The target was the energy transducer TonB from an Acidobacteriota bacterium, possibly just one domain of it: MTGEDIRPALPIRGSDPQVNPWELHEEGDVIVEITVDEAGNVVDKKILSSMGLAIDRKVLLALETWHFHPATRDGIPIPSRQDVHYHFKPS

The starting binder was a nanobody (VHH) of 115 residues: QVQLVESGGALVQPGGSLRLSCAASGFTVSSKAMRWYRQAPGKEREWVAGMANRRGFASYEDSVKGRFTISRDDARNTVYLQMNSLKPEDTAVYYCNVDDGGDYWGQGTQVTVSS

The predicted pose of the binder on its target:
């Protein structure tokens, strides 16, 4: 028994951010540190890289809809954190 | 018939860069979550990076953050893993993965980081 077989949370399903083409003035990333609980739900979100309040809020709203296969330690679900990267490009 | 074919693995020196490709057929890469895993000799296969479907996000295992980037070319139905600042501990067979009613894997591509 190693006690250290840790597997990450993996995304299953969720909605896209509702960012319209006219809201994008430059190419960039929104990066969010999320916390995923033992049930696979996103329970905390921290912006690490911003594209402004309006775009950030839409990313955060989309992340509330996401469900994950939770992280596990030796096969047992555990809470976890990971950085998620949304890339936006003006059309 | 879901098929995944990895390519681009090579022998490189520490600090070097490689871009791996995963050509997909039997489904559209943008419709599914796509993942990269790796397996070093004598170790279990471990997740490296993933990209959620559609306009989804990318996420990364801690040890590769800032060095590896997953991306997708929808026109070529191909997923990439750009690997920069490679270290000897990145030595592994790299596998592309999709969950489409079950896990599908490619045959893998060998990456060796050694001086």
């Amino acid at each position: 028994m190693t006690g250290e077989d840790i597997r990450p949370a993996l995304p299953i399903r969720g909605s896209d951010p509702q960012v319209n083409p006219w809201e994008l003035h430059e190419e960039g990333d929104v990066i969010v540190e999320i916390t995923v609980d033992e049930a696979g739900n996103v329970v905390d979100k921290k912006i690490l890289s911003s594209m402004g309040l309006a775009i950030d809020r839409k990313v955060l709203l989309a992340l509330e809809t996401w469900h994950f296969h939770p992280a596990t330690r030796d096969g047992i679900p555990i809470p976890s954190r990971q950085d998620v990267h949304y890339h936006f490009k003006p059309s | 018939q879901v098929q995944l074919v990895e390519s681009g693995g090579a022998l490189v020196q520490p600090g070097g860069s490689l871009r791996l490709s995963c050509a997909a057929s039997g489904f559209t890469v943008s419709s599914k979550a796509m993942r990269w895993y790796r397996q070093a000799p004598g170790k279990e296969r471990e997740w490296v990076a993933g990209m959620a479907n559609r306009r989804g996000f990318a996420s990364y295992e801690d040890s590769v953050k800032g060095r590896f980037t997953i991306s997708r070319d929808d026109a070529r139905n191909t997923v990439y893993l750009q690997m920069n600042s490679l270290k000897p501990e990145d030595t592994a067979v790299y596998y592309c993965n999709v969950d489409d009613g079950g896990d599908y894997w490619g045959q893998g591509t060998q990456v060796t980081v050694s001086s």

Numbering runs sequentially along each chain, with no antibody scheme applied. The site lay mostly on TonB's strands, around L10 and P11 and the stretch from Q82 to F88, with nearby loops contributing. The binder met it through CDR2, R35 of CDR1 and several framework residues. None of these nanobodies was made or assayed, so every structure and outcome below is computed rather than measured.

## Round 1: position 35

The first change was R to G at position 35 in CDR1, where the arginine rested against TonB's L10. Under this change, the predicted affinity moved downward from that of the starting design, which was the current lead. The variant had no reliable bound pose. Arginine's long hydrocarbon stem can cover a leucine, and glycine probably left that surface bare.

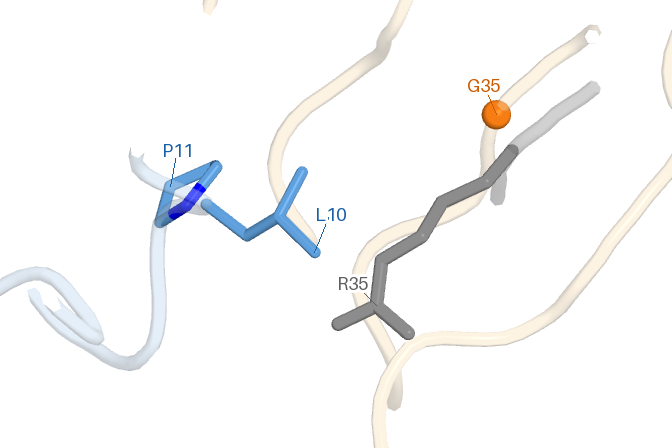
R to G at binder position 35 near TonB's L10 and P11, with the old side chain in gray, the new one in orange and target residues in blue. Throughout, dashed lines are the polar contacts of just the one model drawn; the discussion ignores those that don't recur across predictions.

## Round 2: position 57

Next came F to I at position 57 in CDR2. The phenylalanine sat among TonB's P11, L63, W66, F68, V84 and Y86, a largely hydrophobic cluster. This change likely disfavored complex formation, and the variant could not be placed with confidence. Isoleucine is also hydrophobic, but it is shorter and branched, so it may not have filled a space suited to a flat ring.

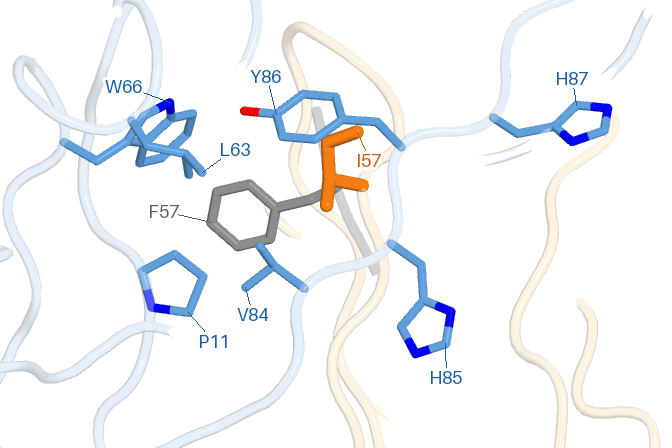
F to I at binder position 57, laid onto the earlier design's pose, with target residues including P11, L63, W66, V84 and Y86.

## Round 3: position 55

Here R to Y at position 55 was examined, replacing a CDR2 arginine that only grazed TonB's D16, P17 and Y86. Predicted binding was diminished by it. No dependable pose emerged, and such light original contacts do not explain the loss. The ring or its hydroxyl may have fitted poorly with the loop as it then stood.

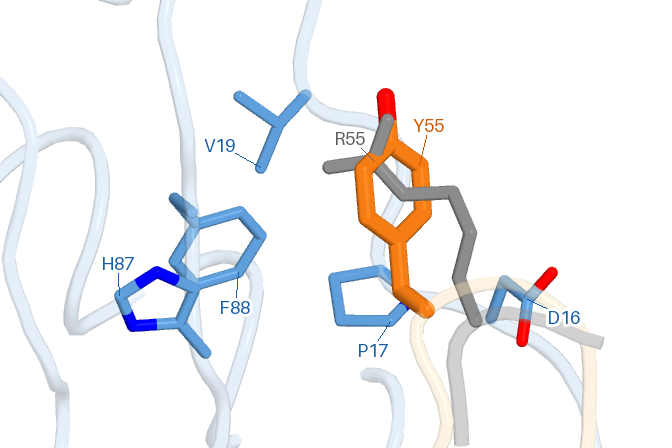
R to Y at binder position 55, with TonB's D16, P17, V19, H87 and F88.

## Round 4: position 59

The serine replaced by S to G at position 59, in CDR2, formed a hydrogen bond to TonB's Q82. The change seemed to hurt predicted binding, and the binding geometry became uncertain. Glycine has no hydroxyl to offer and makes the backbone more flexible, and either effect could have mattered.

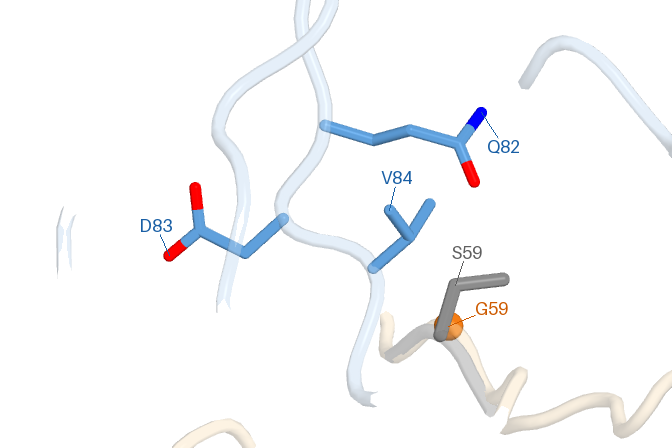
S to G at binder position 59, laid onto the earlier design's pose, with TonB's Q82, D83 and V84.

## Round 5: position 33

This round tried A to W at position 33, a CDR1 site with no consistent contact to TonB. Predicted affinity ended up below that of the current lead, with no well-defined complex. As the alanine had no steady contact to lose, the likelier cause was the bulk of tryptophan crowding the interface or the binder's own loops.

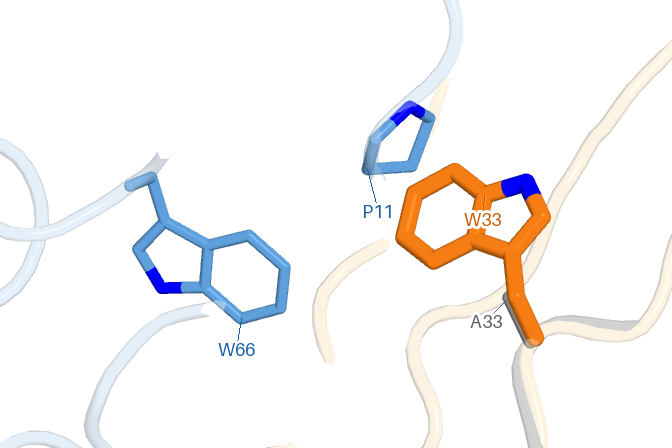
A to W at binder position 33, laid onto the earlier design's pose, with TonB's P11 and W66.

## Round 6: position 35

With R to L at position 35, the arginine lying against TonB's L10 gave way to a purely hydrophobic residue. Under this change, computed affinity dropped, and the pose was unreliable. Leucine against leucine sounds reasonable, but together with the glycine result this suggested that arginine's reach or its charged tip mattered.

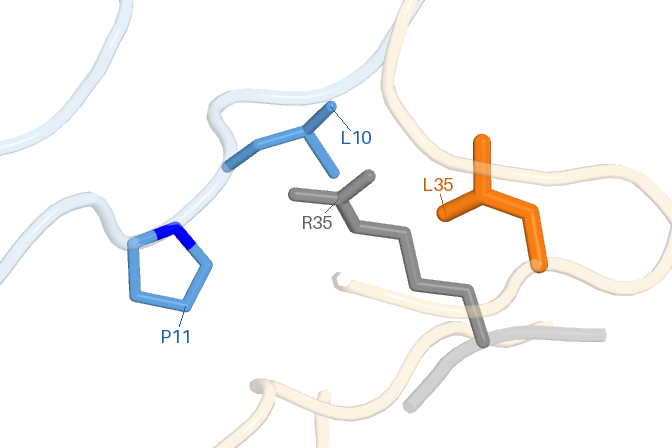
R to L at binder position 35, with TonB's L10 and P11.

## Round 7: position 57

The change F to W at position 57 put a larger aromatic in place of the ring that touched TonB's P11, L63, W66, F68, V84 and Y86. It likely worked against complex formation, and no convincing pose was found. The double ring may have been too wide for the cluster, so aromatic character alone did not appear sufficient.

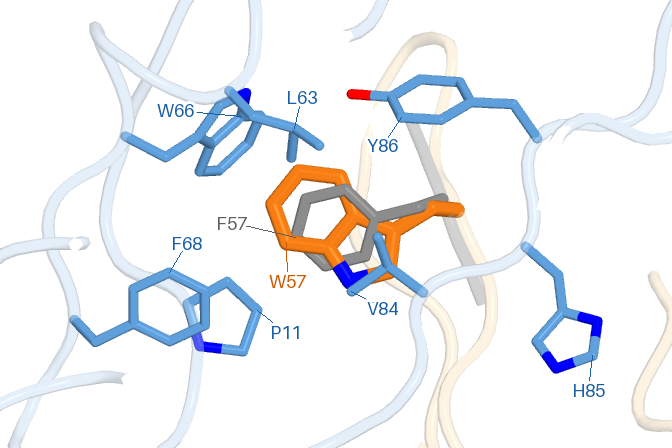
F to W at binder position 57, with target residues including P11, W66, F68, V84 and Y86.

## Round 8: position 52

Here the change was A to L at position 52 in CDR2, where the alanine's methyl group lay against TonB's W66. Modelled binding was weakened by it, and the variant did not settle into a clear pose. A methyl already in contact with a tryptophan may leave little room for anything longer.

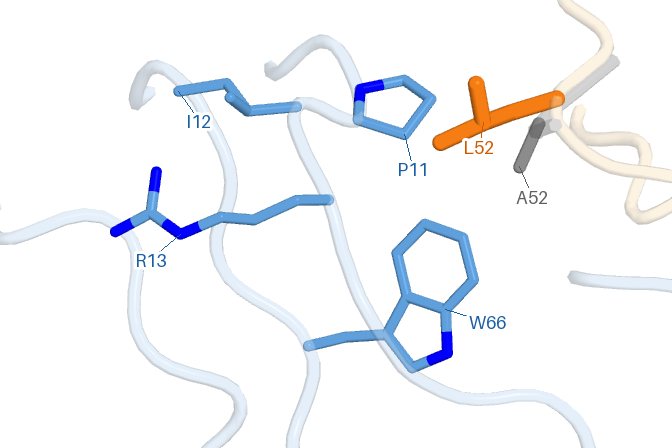
A to L at binder position 52, with TonB's P11, I12, R13 and W66.

## Round 9: position 56

In G to L at position 56, a side chain was added to a CDR2 glycine that just brushed TonB's D16 and Y86. This seemed to harm predicted binding and left the pose in doubt. Glycine can adopt backbone angles that strain other residues, and the loop may have relied on that.

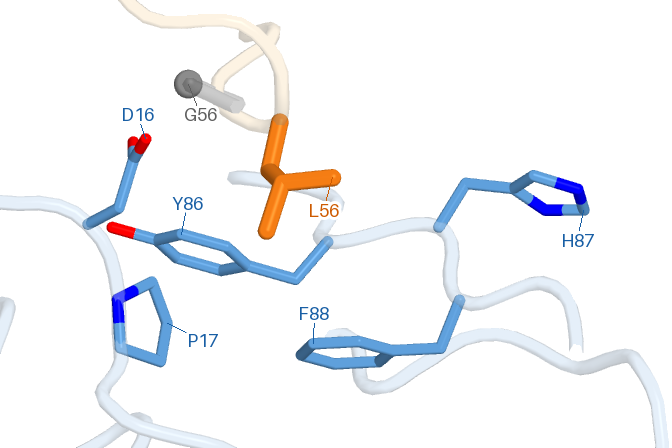
G to L at binder position 56, with TonB's D16, P17, Y86, H87 and F88.

## Round 10: position 54

Next was R to G at position 54 in CDR2, where the arginine made only glancing contact with TonB's D16. Predicted affinity improved greatly over the starting design, and this variant became the current lead.

The glycine itself still only skimmed D16, and the gains appeared at its neighbors. The binder's A52 now touched TonB's P11, while its R55 lay against P17 and made a backbone hydrogen bond to D16. Glycine plausibly let the loop turn more easily and settle closer to the target.

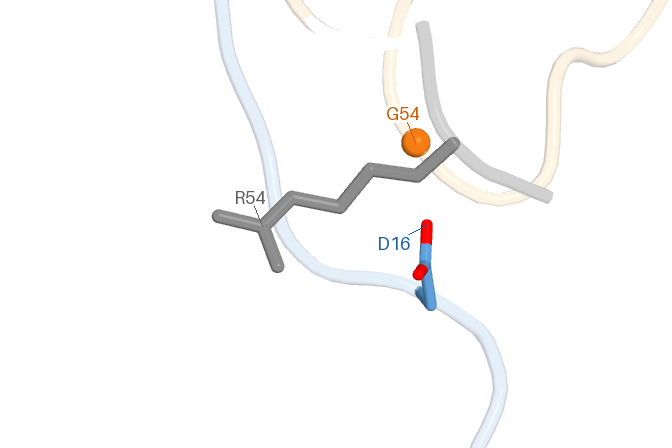
R to G at binder position 54, with TonB's D16.

## Round 11: position 55

With G54 in place, R to F at position 55 was tried. By then the arginine had its backbone hydrogen bond to TonB's D16 and lay against D16, P17, Y86 and F88. Under this change, predicted affinity moved upward, and F55 joined the current lead.

The phenylalanine kept those contacts and added TonB's H87. Elsewhere, the binder's S59 gained a hydrogen bond to the backbone of TonB's D83, and its F57 lost touch with L63. A nonpolar ring probably suited this patch of proline and aromatics. Tyrosine had fared poorly here in round 3, but that was alongside R54, so either its hydroxyl or the earlier loop could have been responsible.

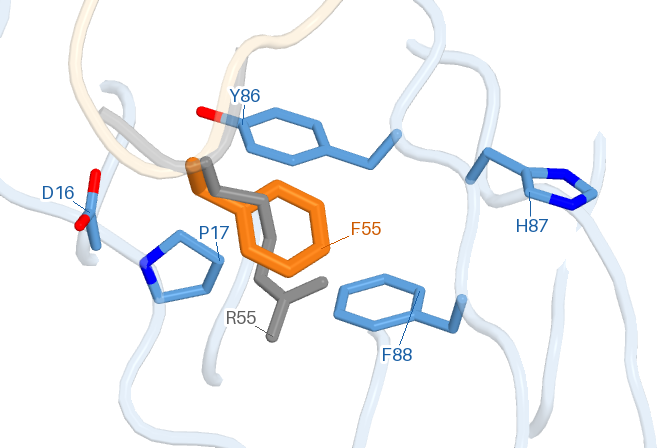
R to F at binder position 55, with TonB's D16, P17, Y86, H87 and F88.

## Round 12: position 35

The change R to Y at position 35 offered a ring in place of the arginine that covered TonB's L10. It likely disfavored complex formation relative to the current lead. The tyrosine still touched L10, so the contacts do not account for the decline. Since glycine, leucine and tyrosine all fell short, arginine's charge or its long, flexible shape may have been what counted.

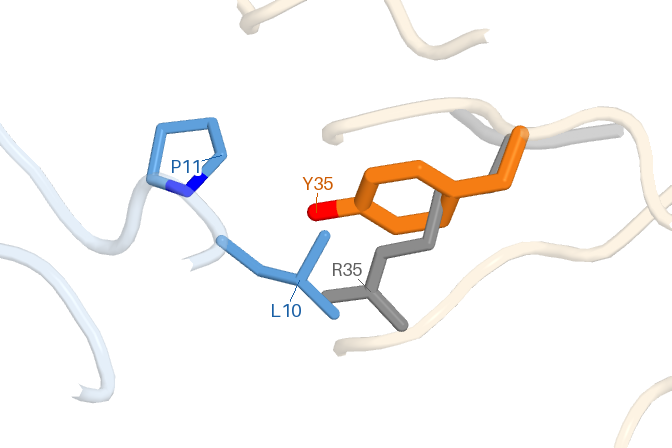
R to Y at binder position 35, with TonB's L10 and P11.

## Round 13: position 53

Here N to S at position 53 was examined, at a CDR2 asparagine in marginal contact with TonB's I12, R13, D16 and W66. Predicted binding was enhanced by it, and the current lead now carried S53, G54 and F55. The serine stayed lightly in touch with I12, D16 and W66, though not R13. No new contact explained the gain, but a smaller polar residue may have sat more comfortably in the loop.

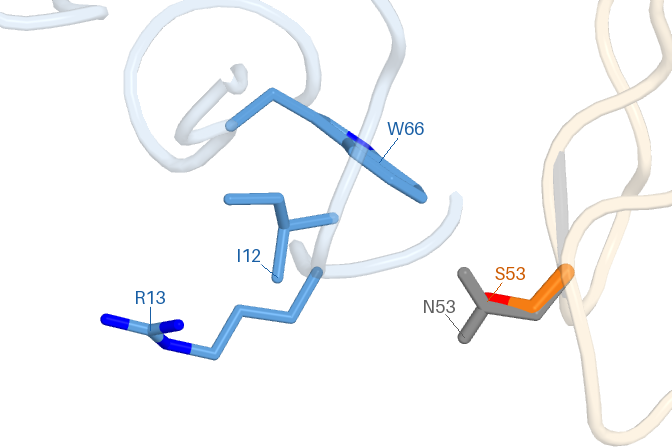
N to S at binder position 53, with TonB's I12, R13 and W66.

## Round 14: position 57

The change F to Y at position 57 added a hydroxyl to the ring nestled among TonB's P11, W66, F68, V84 and Y86. It seemed to hurt predicted binding badly, and no trustworthy pose remained. The hydroxyl may have been too much for a snug space, or been buried without a hydrogen-bond partner.

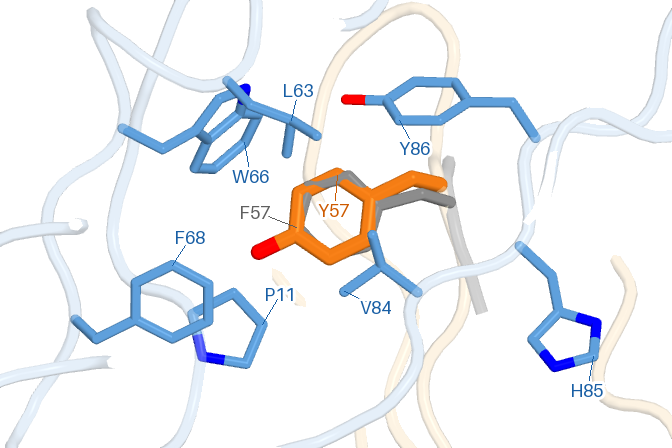
F to Y at binder position 57, with target residues including P11, W66, F68, V84 and Y86.

## Round 15: position 57

With F to L at position 57, an aliphatic side chain replaced the ring that contacted the same TonB cluster. Predicted affinity finished far below the current lead's, and the variant's placement was uncertain. Isoleucine, tryptophan, tyrosine and leucine had now all lost out, which pointed to a pocket matched to phenylalanine's size and flat, nonpolar shape.

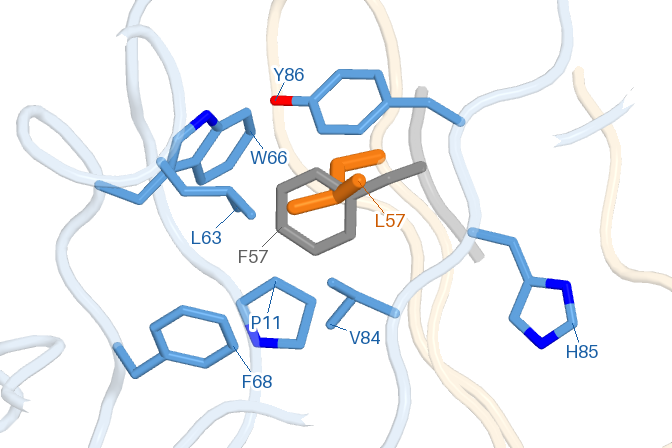
F to L at binder position 57, with target residues including P11, W66, F68, V84 and Y86.

## Round 16: position 54

This round made G to V at position 54, where the glycine had only slight contact with TonB's D16. Under this change, computed affinity fell sharply, and there was no credible pose. With both arginine and valine well behind glycine, the position probably needed backbone freedom or the absence of a side chain, beyond simply shedding a charge.

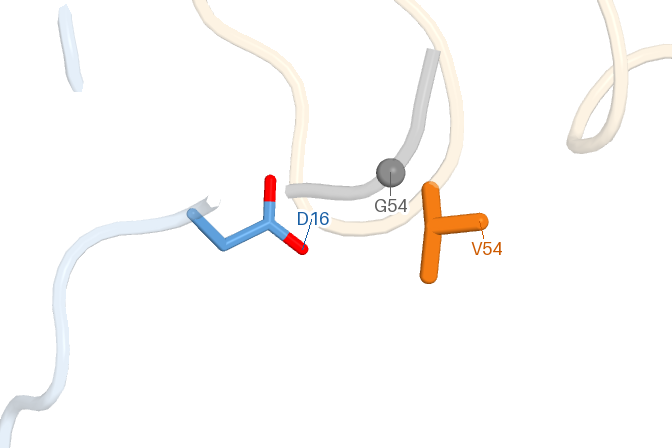
G to V at binder position 54, with TonB's D16.

## Round 17: position 56

The glycine replaced by G to I at position 56 only grazed TonB's H85 in the current lead. The change likely disfavored complex formation strongly, leaving the bound arrangement unresolved. Like leucine earlier, isoleucine probably disturbed the shape of the loop, since there was little direct contact to lose.

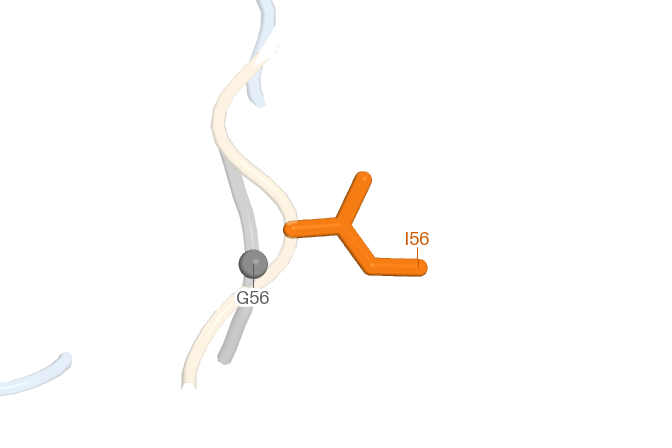
G to I at binder position 56, with no target residue near enough to be drawn.

## Round 18: position 58

Here A to V at position 58 was examined, at a CDR2 alanine whose backbone was hydrogen-bonded to the backbone of TonB's H85. Predicted binding was reduced by it. The valine kept that bond and also rested against H85, so the contacts do not explain the loss. An extra contact evidently did not guarantee a better prediction.

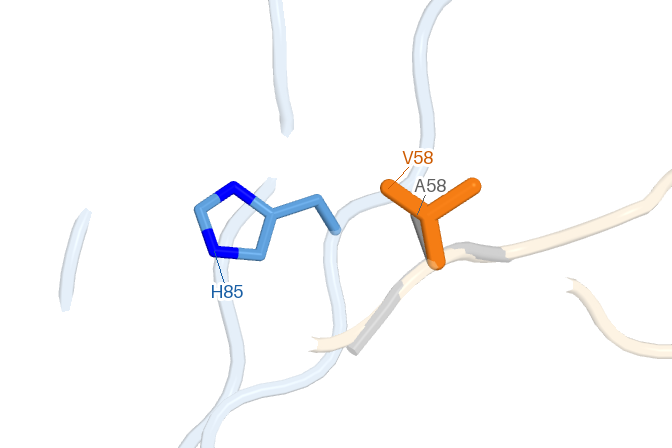
A to V at binder position 58, with TonB's H85.

## The resulting design

The best design overall was the one from round 13, carrying N to S at position 53, R to G at position 54 and R to F at position 55. Its predicted binding was far better than the start's, and its interface was modelled with confidence.

Its sequence was: QVQLVESGGALVQPGGSLRLSCAASGFTVSSKAMRWYRQAPGKEREWVAGMASGFGFASYEDSVKGRFTISRDDARNTVYLQMNSLKPEDTAVYYCNVDDGGDYWGQGTQVTVSS

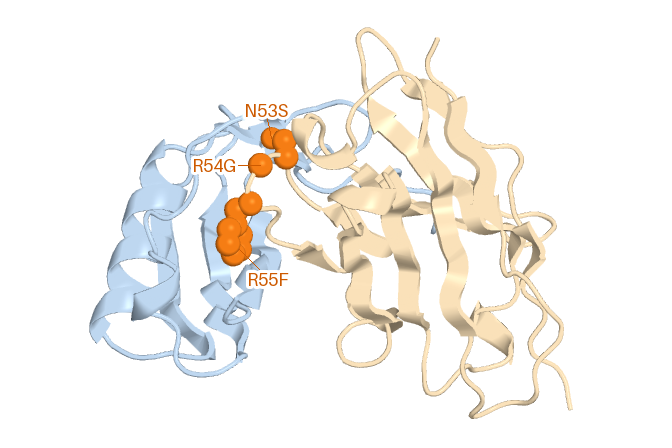
The whole final complex, with TonB in pale blue, the binder in pale orange and the side chains that differ from the start as orange spheres.

## What this target wants

The predictions favored a CDR2 that presented two phenylalanines. The binder's F57 sat among TonB's P11, W66, F68, V84 and Y86, and every substitute tried there did worse. Its F55 covered D16, P17, Y86, H87 and F88 while keeping a backbone hydrogen bond to D16.

Around those rings, the predictions favored small binder residues: A52 against TonB's P11 and W66, serine at 53, glycines at 54 and 56, A58 pairing with the backbone of H85, and S59 bonding to Q82. Outside CDR2, arginine was preferred at 35, against TonB's L10.

The framework also contributed, with W47 on TonB's P8 and L10, Y60 on H85, and salt bridges from E44 to TonB's R7 and from K65 to its D83. The binder's E44 also sat near the like charge of TonB's D5. None of these framework positions was varied, so their preferences remain unknown.

The predictions argued against adding bulk at binder positions 33, 52, 54, 56 or 58, removing the serine side chain at 59, and replacing R35 or F57, even with a close chemical relative in the case of F57.